# Mutating a minibinder against a DUF4440 domain protein

The target is a DUF4440 domain-containing protein from a Rhodospirillaceae bacterium.

Target sequence: MSLAVDASGFPAYWSSLVNERKGEAVLDLYDPEATLLPTFSPNITVGRFALNAYFEGLLSRDSLCVTLHEETVTVVQPAESTAVVSGYYDFAYEDAGKLLTYPSRFTFALDLKRSAPILHHHSSQIPGALS

Starting binder sequence: SAADRRELQRLLAELQALVARMMRPGISEEELERLKEEARVQVRKIVDFLRRSPDSPIKEKMLDDVMEDVDGASPRMFRTMAATFADLLQ

Structure prediction before any mutation:
Amino acid sequence: MSLAVDASGFPAYWSSLVNERKGEAVLDLYDPEATLLPTFSPNITVGRFALNAYFEGLLSRDSLCVTLHEETVTVVQPAESTAVVSGYYDFAYEDAGKLLTYPSRFTFALDLKRSAPILHHHSSQIPGALS
Amino acid sequence: SAADRRELQRLLAELQALVARMMRPGISEEELERLKEEARVQVRKIVDFLRRSPDSPIKEKMLDDVMEDVDGASPRMFRTMAATFADLLQ
């Protein structure tokens, strides 16, 4: 599968798959050797088993929604197919009827020639007043 | 069953012990390769046990993923795999 989205559009594409609960499609974006530093786990995650387990947990959260801050997306592209894309998004979900919101930062390291373009994904909650 | 949960905990503890040995500083390449093979065997035991369990909380697709990951797995991958099993089976 070739990627139809350029580097600057990739975070929105990723976010749309999560919001649509397309777990298999999200997993398919990660290279088999990709590393994920996930928003809601202390573990550095490698391999399809662990990635699947993480996203099943994430996508099971009530009313889970990722809101991308499109204006914050910054692309560094040292080669035509290689990109590092950074920005901000918010995760929100309901826990015991209460909406919780976690402002977060991301970095995607991408090889855009691959059908599974994510080589690395770092996602971290912003420390401070919003915690 | 309680007996099944106890056996699974034992199988997982054995994998965790192998991972700990793989991660020791100064381990020889020869010993590392032996431990990786032992870990592959141990992971297969866990998977086989889970596939026979009628109430397994882990889906067949995820067990297939485990068997793909284990081929050529690094010590870091085994560690992550063990941690993931521990989380899902709690």
């Amino acid at each position: 599968m070739s990627l139809a989205v350029d580097a600057s559009g990739f975070p929105a594409y990723w976010s749309s798959l999560v919001n649509e609960r397309k777990g298999e499609a999200v997993l398919d974006l990660y290279d088999p050797e990709a590393t994920l530093l996930p928003t809601f786990s202390p573990n550095i995650t490698v391999g399809r088993f662990a990635l699947n387990a993480y996203f099943e947990g994430l996508l099971s959260r009530d009313s889970l929604c990722v809101t991308l801050h499109e204006e914050t997306v910054t692309v560094v592209q040292p080669a035509e197919s290689t990109a590092v894309v950074s920005g901000y998004y918010d995760f929100a979900y309901e826990d015991a009827g209460k909406l919780l919101t976690y402002p977060s930062r991301f970095t995607f390291a991408l090889d855009l020639k691959r059908s599974a373009p994510i080589l690395h994904h770092h996602s971290s909650q912003i420390p401070g007043a919003l915690s | 069953s309680a007996a099944d949960r106890r056996e699974l905990q034992r199988l997982l503890a054995e994998l965790q012990a192998l991972v700990a040995r793989m991660m020791r500083p100064g381990i020889s390449e020869e010993e590392l390769e032996r431990l990786k093979e032992e870990a592959r065997v141990q992971v297969r035991k866990i998977v086989d046990f889970l596939r026979r369990s009628p109430d397994s909380p882990i889906k067949e697709k995820m067990l297939d993923d485990v068997m793909e990951d284990v081929d050529g797995a690094s010590p870091r991958m085994f560690r992550t795999m063990a941690a993931t099993f521990a989380d899902l089976l709690q």

All structures and effects on binding described here come from computational prediction, not laboratory measurement.

## M77->Q/T80->S

In binding the target, M77->Q/T80->S presumably makes the binder superior to the starting design. Both positions lie in binder helix 4, facing a target loop. Q77 keeps methionine's contact with target V46 but loses G47. T80 rests against target T45, whereas S80 also reaches V46 and hydrogen-bonds to the backbone of I44 and V46. A small hydroxyl side chain may suit this exposed backbone, although the mutations are not tested separately. This candidate becomes the parent sequence, the best design so far and the basis for further mutations.

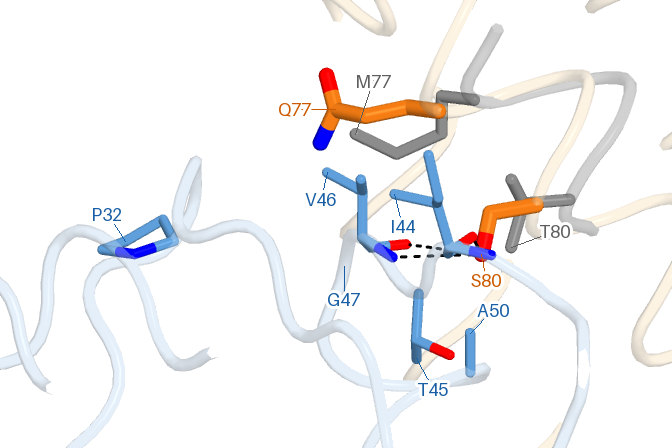
T80->S and M77->Q beside target I44, T45, V46 and G47, with old side chains gray, new ones orange and target residues blue. Each close-up shows one of several predicted models, with close polar atoms joined by dashes; only those that persist from model to model count as bonds in the text.

## M62->H/D65->Y/V66->Y

The notable thing about M62->H/D65->Y/V66->Y is that it greatly weakens the predicted interaction. In the parent, these helix 3 residues all touch target F49, and D65 hydrogen-bonds to target N52. The candidate has no reliable placement, perhaps because so many rings crowd the surface, and is discarded.

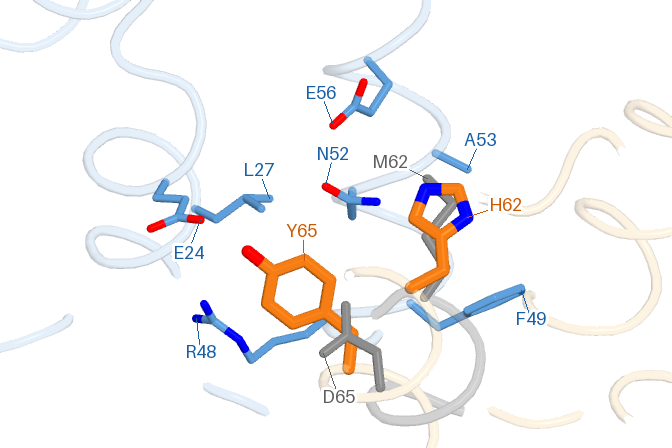
D65->Y and M62->H near target R48, F49, N52, A53 and E56.

## M62->L/T84->V

Set against the parent sequence, M62->L/T84->V is predicted to underperform by a wide margin. L62 keeps methionine's contacts with target N52, A53 and E56 but loses F49. In helix 4, V84 adds target A53 to threonine's F49 and A50, while binder D87 loses its hydrogen bond to target N43. Extra nonpolar contact is apparently not enough, and the parent stays.

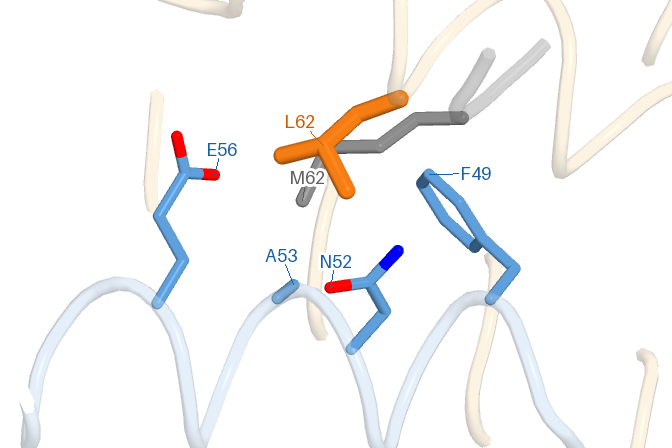
M62->L beside target F49, N52, A53 and E56.

## F85->W

The F85->W variant's modelled grip on the target is much looser than before. Either ring at this helix 4 position touches target F49, so the contacts do not explain the loss. The larger indole may fit poorly, and F85 is retained.

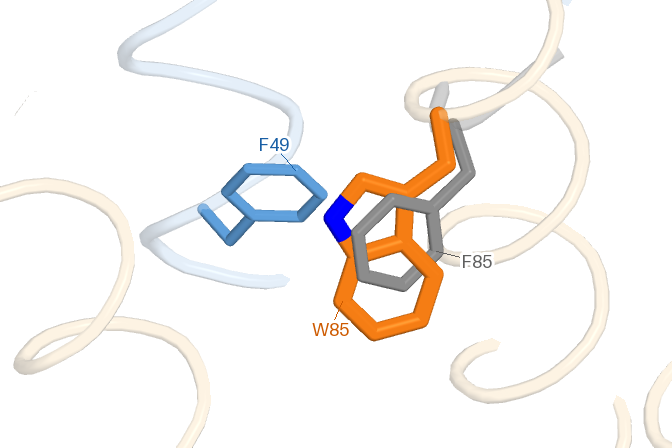
F85->W beside target F49.

## D65->E/T84->V

According to the structural model, D65->E/T84->V decreases binding. E65 keeps the hydrogen bond to target N52 but leaves R48 and F49 and approaches the like-charged target E24. V84 again adds target A53, and binder D87 again loses its bond to N43. Either mutation could be responsible, and neither is kept.

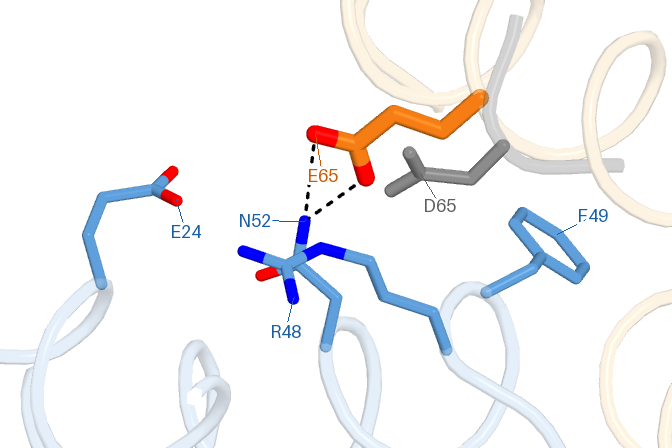
D65->E among target E24, R48, F49 and N52.

## M62->A/D65->N/M81->L

As a partner for the target, M62->A/D65->N/M81->L is presumably far inferior to the parent sequence. A62 touches only target F49, giving up N52, A53 and E56, and N65 lacks aspartate's hydrogen bond to N52. In helix 4, M81 lies against F49, which L81 only grazes. The thinner packing plausibly explains the result, and the candidate is dropped.

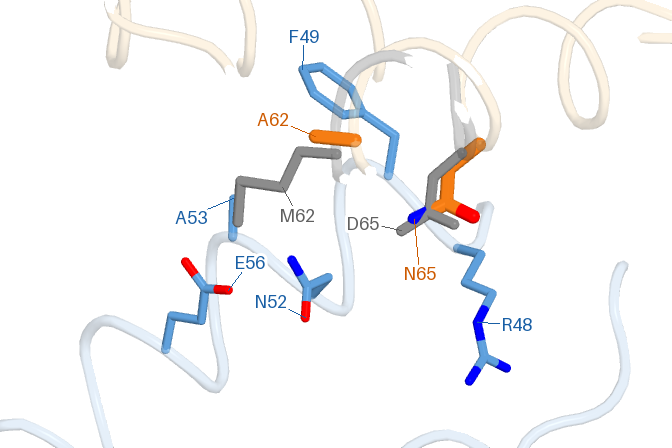
D65->N and M62->A facing target R48, F49, N52, A53 and E56.

## T84->N/F85->W

The main predicted effect of T84->N/F85->W is a much weaker interaction. The binder shifts, and both positions leave target F49. N84 hydrogen-bonds to target T45 and the A50 backbone, while W85 moves onto N52 and A53. Tryptophan is already costly alone, so asparagine's share is unclear. The parent stands.

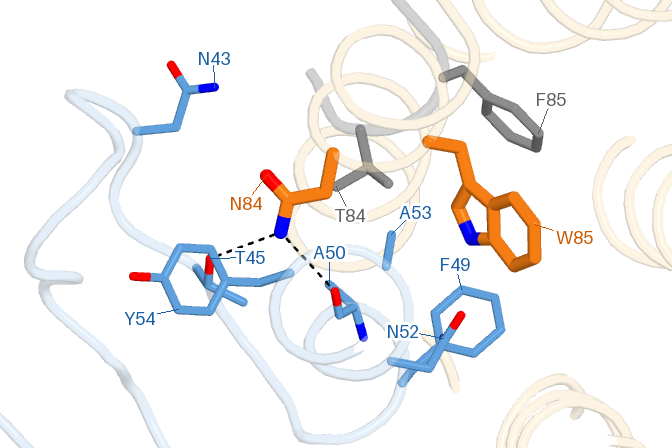
T84->N and F85->W near target T45, F49, A50, N52 and A53.

## K61->Y/F85->M

In the predicted standings, K61->Y/F85->M roughly matches the parent sequence. K61, in helix 3, only brushes target E24, whereas Y61 lies against and hydrogen-bonds to target E56. Binder K59 loses its salt bridge to E56, possibly offsetting that gain. M85 still touches target F49, suggesting that a flexible nonpolar chain can serve here. Neither mutation is carried forward.

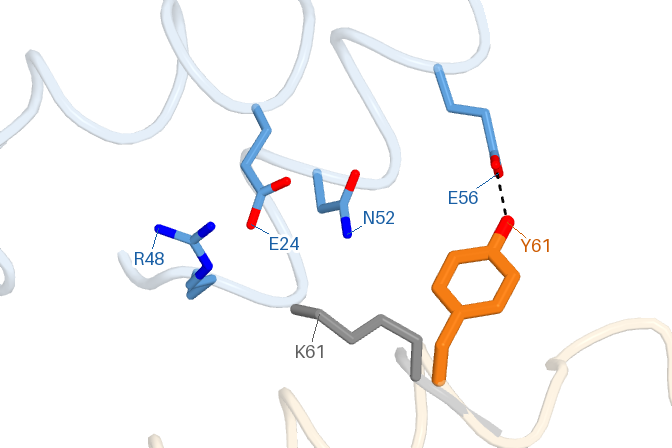
K61->Y near target E24 and E56.

## D65->E

With D65->E, the computed grip is about as tight as before. Glutamate preserves the contacts with target R48 and F49 and the hydrogen bond to N52. Its neutrality here points to T84->V, alone or in combination, as the liability in D65->E/T84->V. The parent keeps D65.

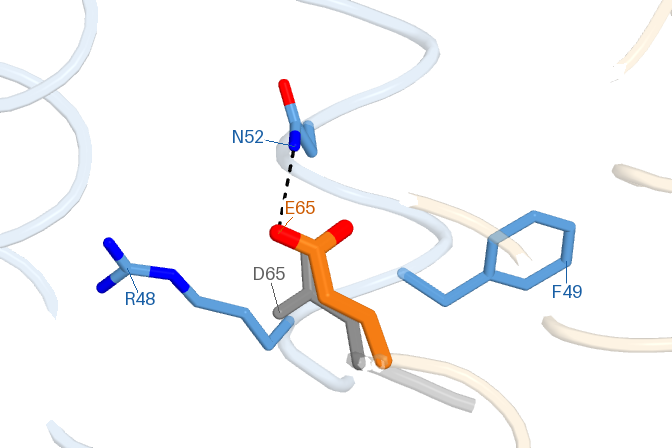
D65->E beside target R48, F49 and N52.

## S80->Q/T84->I

The model indicates that S80->Q/T84->I sharply decreases binding, and it yields no trustworthy complex. In the parent, S80 bonds to the target loop's backbone and T84 meets target F49 and A50. Both replacements are larger and may hold helix 4 away from the target. Both are rejected.

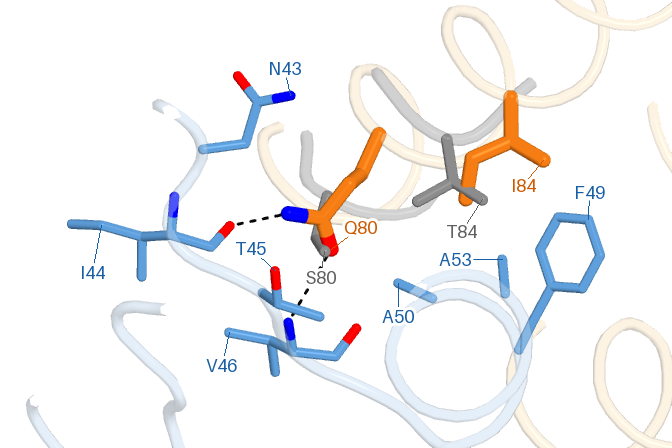
S80->Q and T84->I near target I44, T45, V46, F49 and A50.

## D65->E/Q77->R/D87->E

For target binding, D65->E/Q77->R/D87->E presumably leaves the binder far inferior to the parent, which is retained. The arrangement is too uncertain to assign contacts. Since E65 is tolerated alone, suspicion falls on the other mutations or the combination. R77 puts a charge where glutamine meets nonpolar target V46, and E87 lengthens the side chain that bonds to target N43.

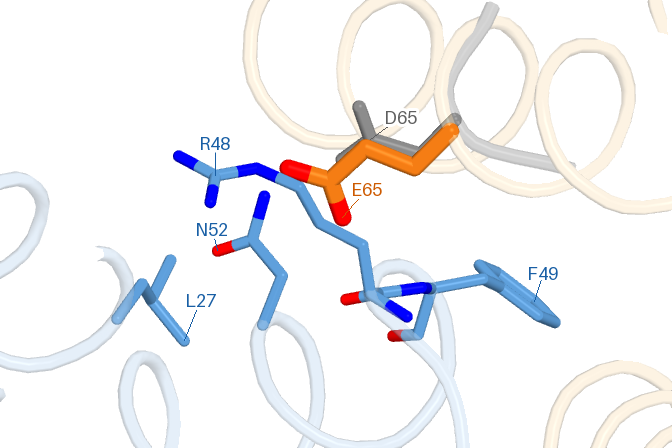
D65->E near target R48, F49 and N52, with the variant laid onto the parent's pose.

## D69->E

What matters about D69->E is that it strengthens the predicted interaction. In helix 3, D69 touches target G47 and R48 and hydrogen-bonds to the backbone of R48 and F49. E69 keeps these contacts apart from the F49 bond. Binder D65 also loses its bond to target N52, and M81 its contact with F49, so the contacts do not explain the gain. The longer chain may reach the backbone at the start of the target helix more comfortably. This candidate becomes the parent sequence.

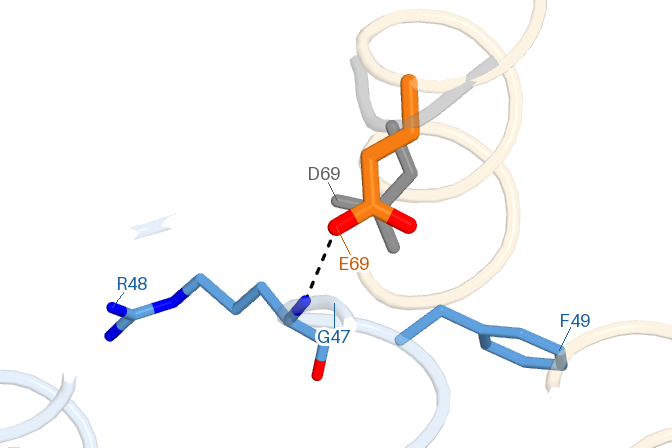
D69->E beside target G47, R48 and F49.

## M62->L

Compared with the new parent, M62->L is expected to perform about equally. Leucine keeps methionine's contacts with target F49, N52 and A53 and adds E56, so either nonpolar chain seems to cover this patch. Although the parent differs, this casts further suspicion on valine in M62->L/T84->V. The parent is unchanged.

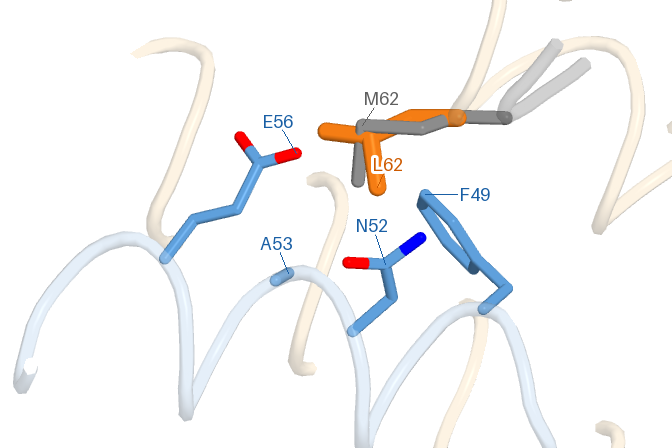
M62->L against target F49, N52, A53 and E56.

## M62->L/D65->I/F78->L

The M62->L/D65->I/F78->L variant's predicted hold is tighter than before. L62 again adds target E56. I65 keeps aspartate's contacts with target R48 and F49 and adds N52, plausibly giving the F49 ring a more nonpolar neighbor. Position 78, in helix 4, makes no consistent target contact with either side chain. Because L62 alone is neutral, the gain probably needs I65, L78 or both. All three enter the parent sequence.

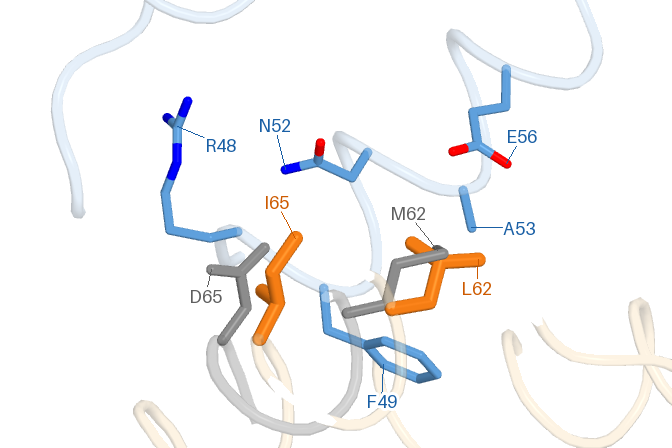
M62->L and D65->I against target R48, F49, N52, A53 and E56.

## K61->H

By the model's account, K61->H leaves binding essentially unaffected. In this parent, K61 forms a salt bridge with target E24, whereas H61 touches and hydrogen-bonds to target E56. One polar interaction appears to replace another, and lysine stays.

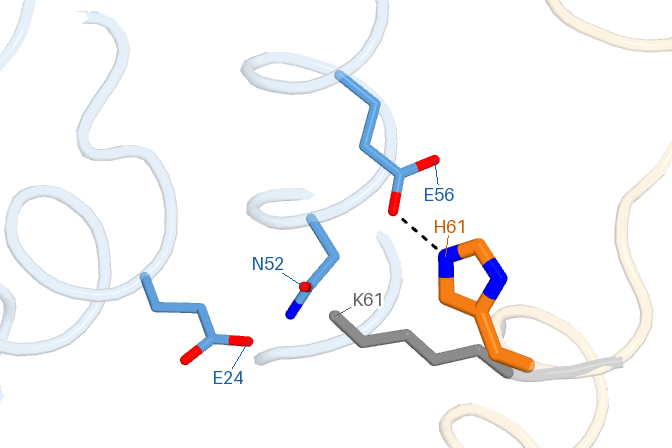
K61->H near target E24, N52 and E56.

## I65->M/F85->Y/L88->R

As a binder, I65->M/F85->Y/L88->R is presumably much inferior to the parent sequence. M65 loses target R48, and Y85 keeps F49 while introducing a hydroxyl. In helix 4, R88 trades leucine's contacts with target F49 and A53 for a salt bridge to E56 and a hydrogen bond to the A53 backbone. These polar gains may not repay the lost nonpolar packing, though no mutation is isolated. The candidate is set aside.

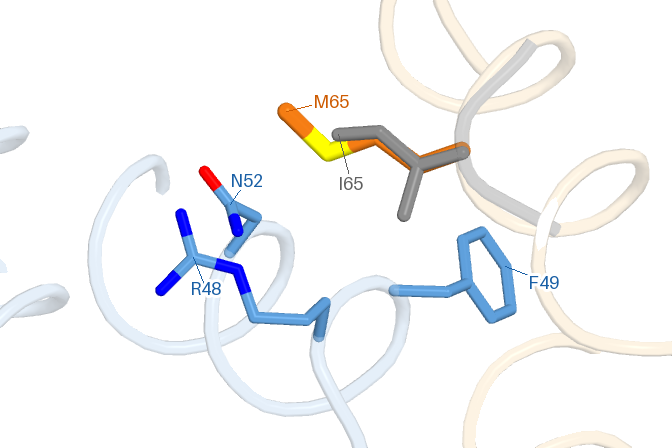
I65->M beside target R48, F49 and N52.

## V66->M

The predicted consequence of V66->M is a weaker interaction. Both side chains touch target F49, but with methionine, binder L88 loses its contact with that ring. The longer chain may displace its neighbors, so valine remains.

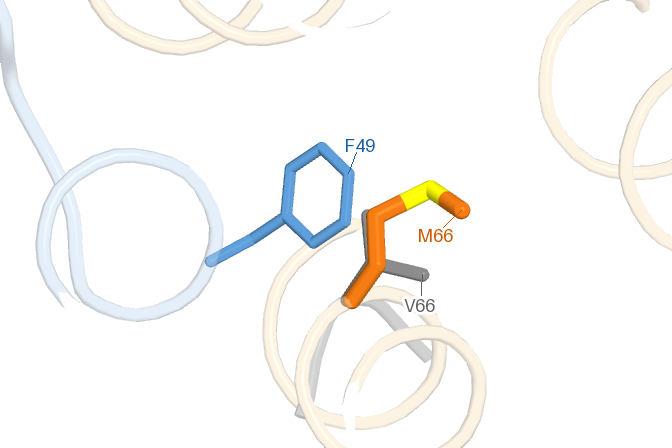
V66->M beside target F49.

## The final design and the target's preferences

The best design carries M62->L/D65->I/D69->E/M77->Q/F78->L/T80->S. It is predicted to bind far better than the starting design, with a confidently modelled interface.

Final binder sequence: SAADRRELQRLLAELQALVARMMRPGISEEELERLKEEARVQVRKIVDFLRRSPDSPIKEKLLDIVMEEVDGASPRQLRSMAATFADLLQ

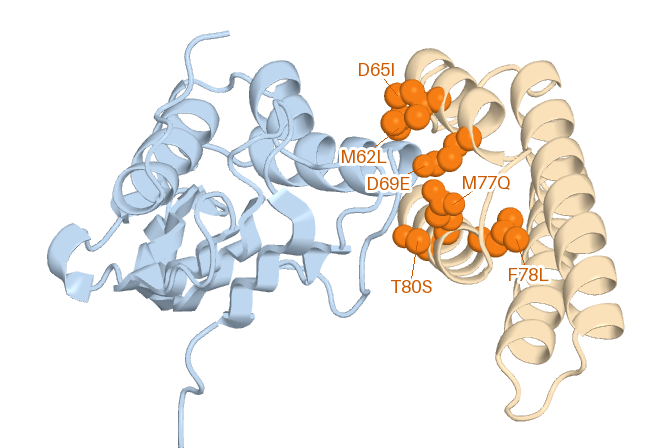
The final complex, with the target pale blue, the binder pale orange and side chains that differ from the start shown as orange spheres.

The predictions favor a snug, largely nonpolar enclosure around target F49, built from binder L62, I65, V66, M81, T84, F85 and L88. Position 62 accepts leucine or methionine, and position 66 prefers valine to methionine. Position 65 tolerates an acid, though the best design has isoleucine. Threonine is the safest choice at 84, as every candidate replacing it fares worse.

Around this core, the model favors glutamate at binder position 69 to bond with the target backbone at R48. Q77 and a small S80, tested as a pair, suit the target loop at V46. Position 61 is permissive, with polar side chains reaching either target E24 or E56.

The predictions argue against tryptophan at binder position 85 and, from combined mutations only, against clustered rings in helix 3, alanine at 62, larger residues at 80 and 84, and arginine at 77 or 88. Added hydrogen bonds and salt bridges do not appear to compensate for disturbed packing around target F49.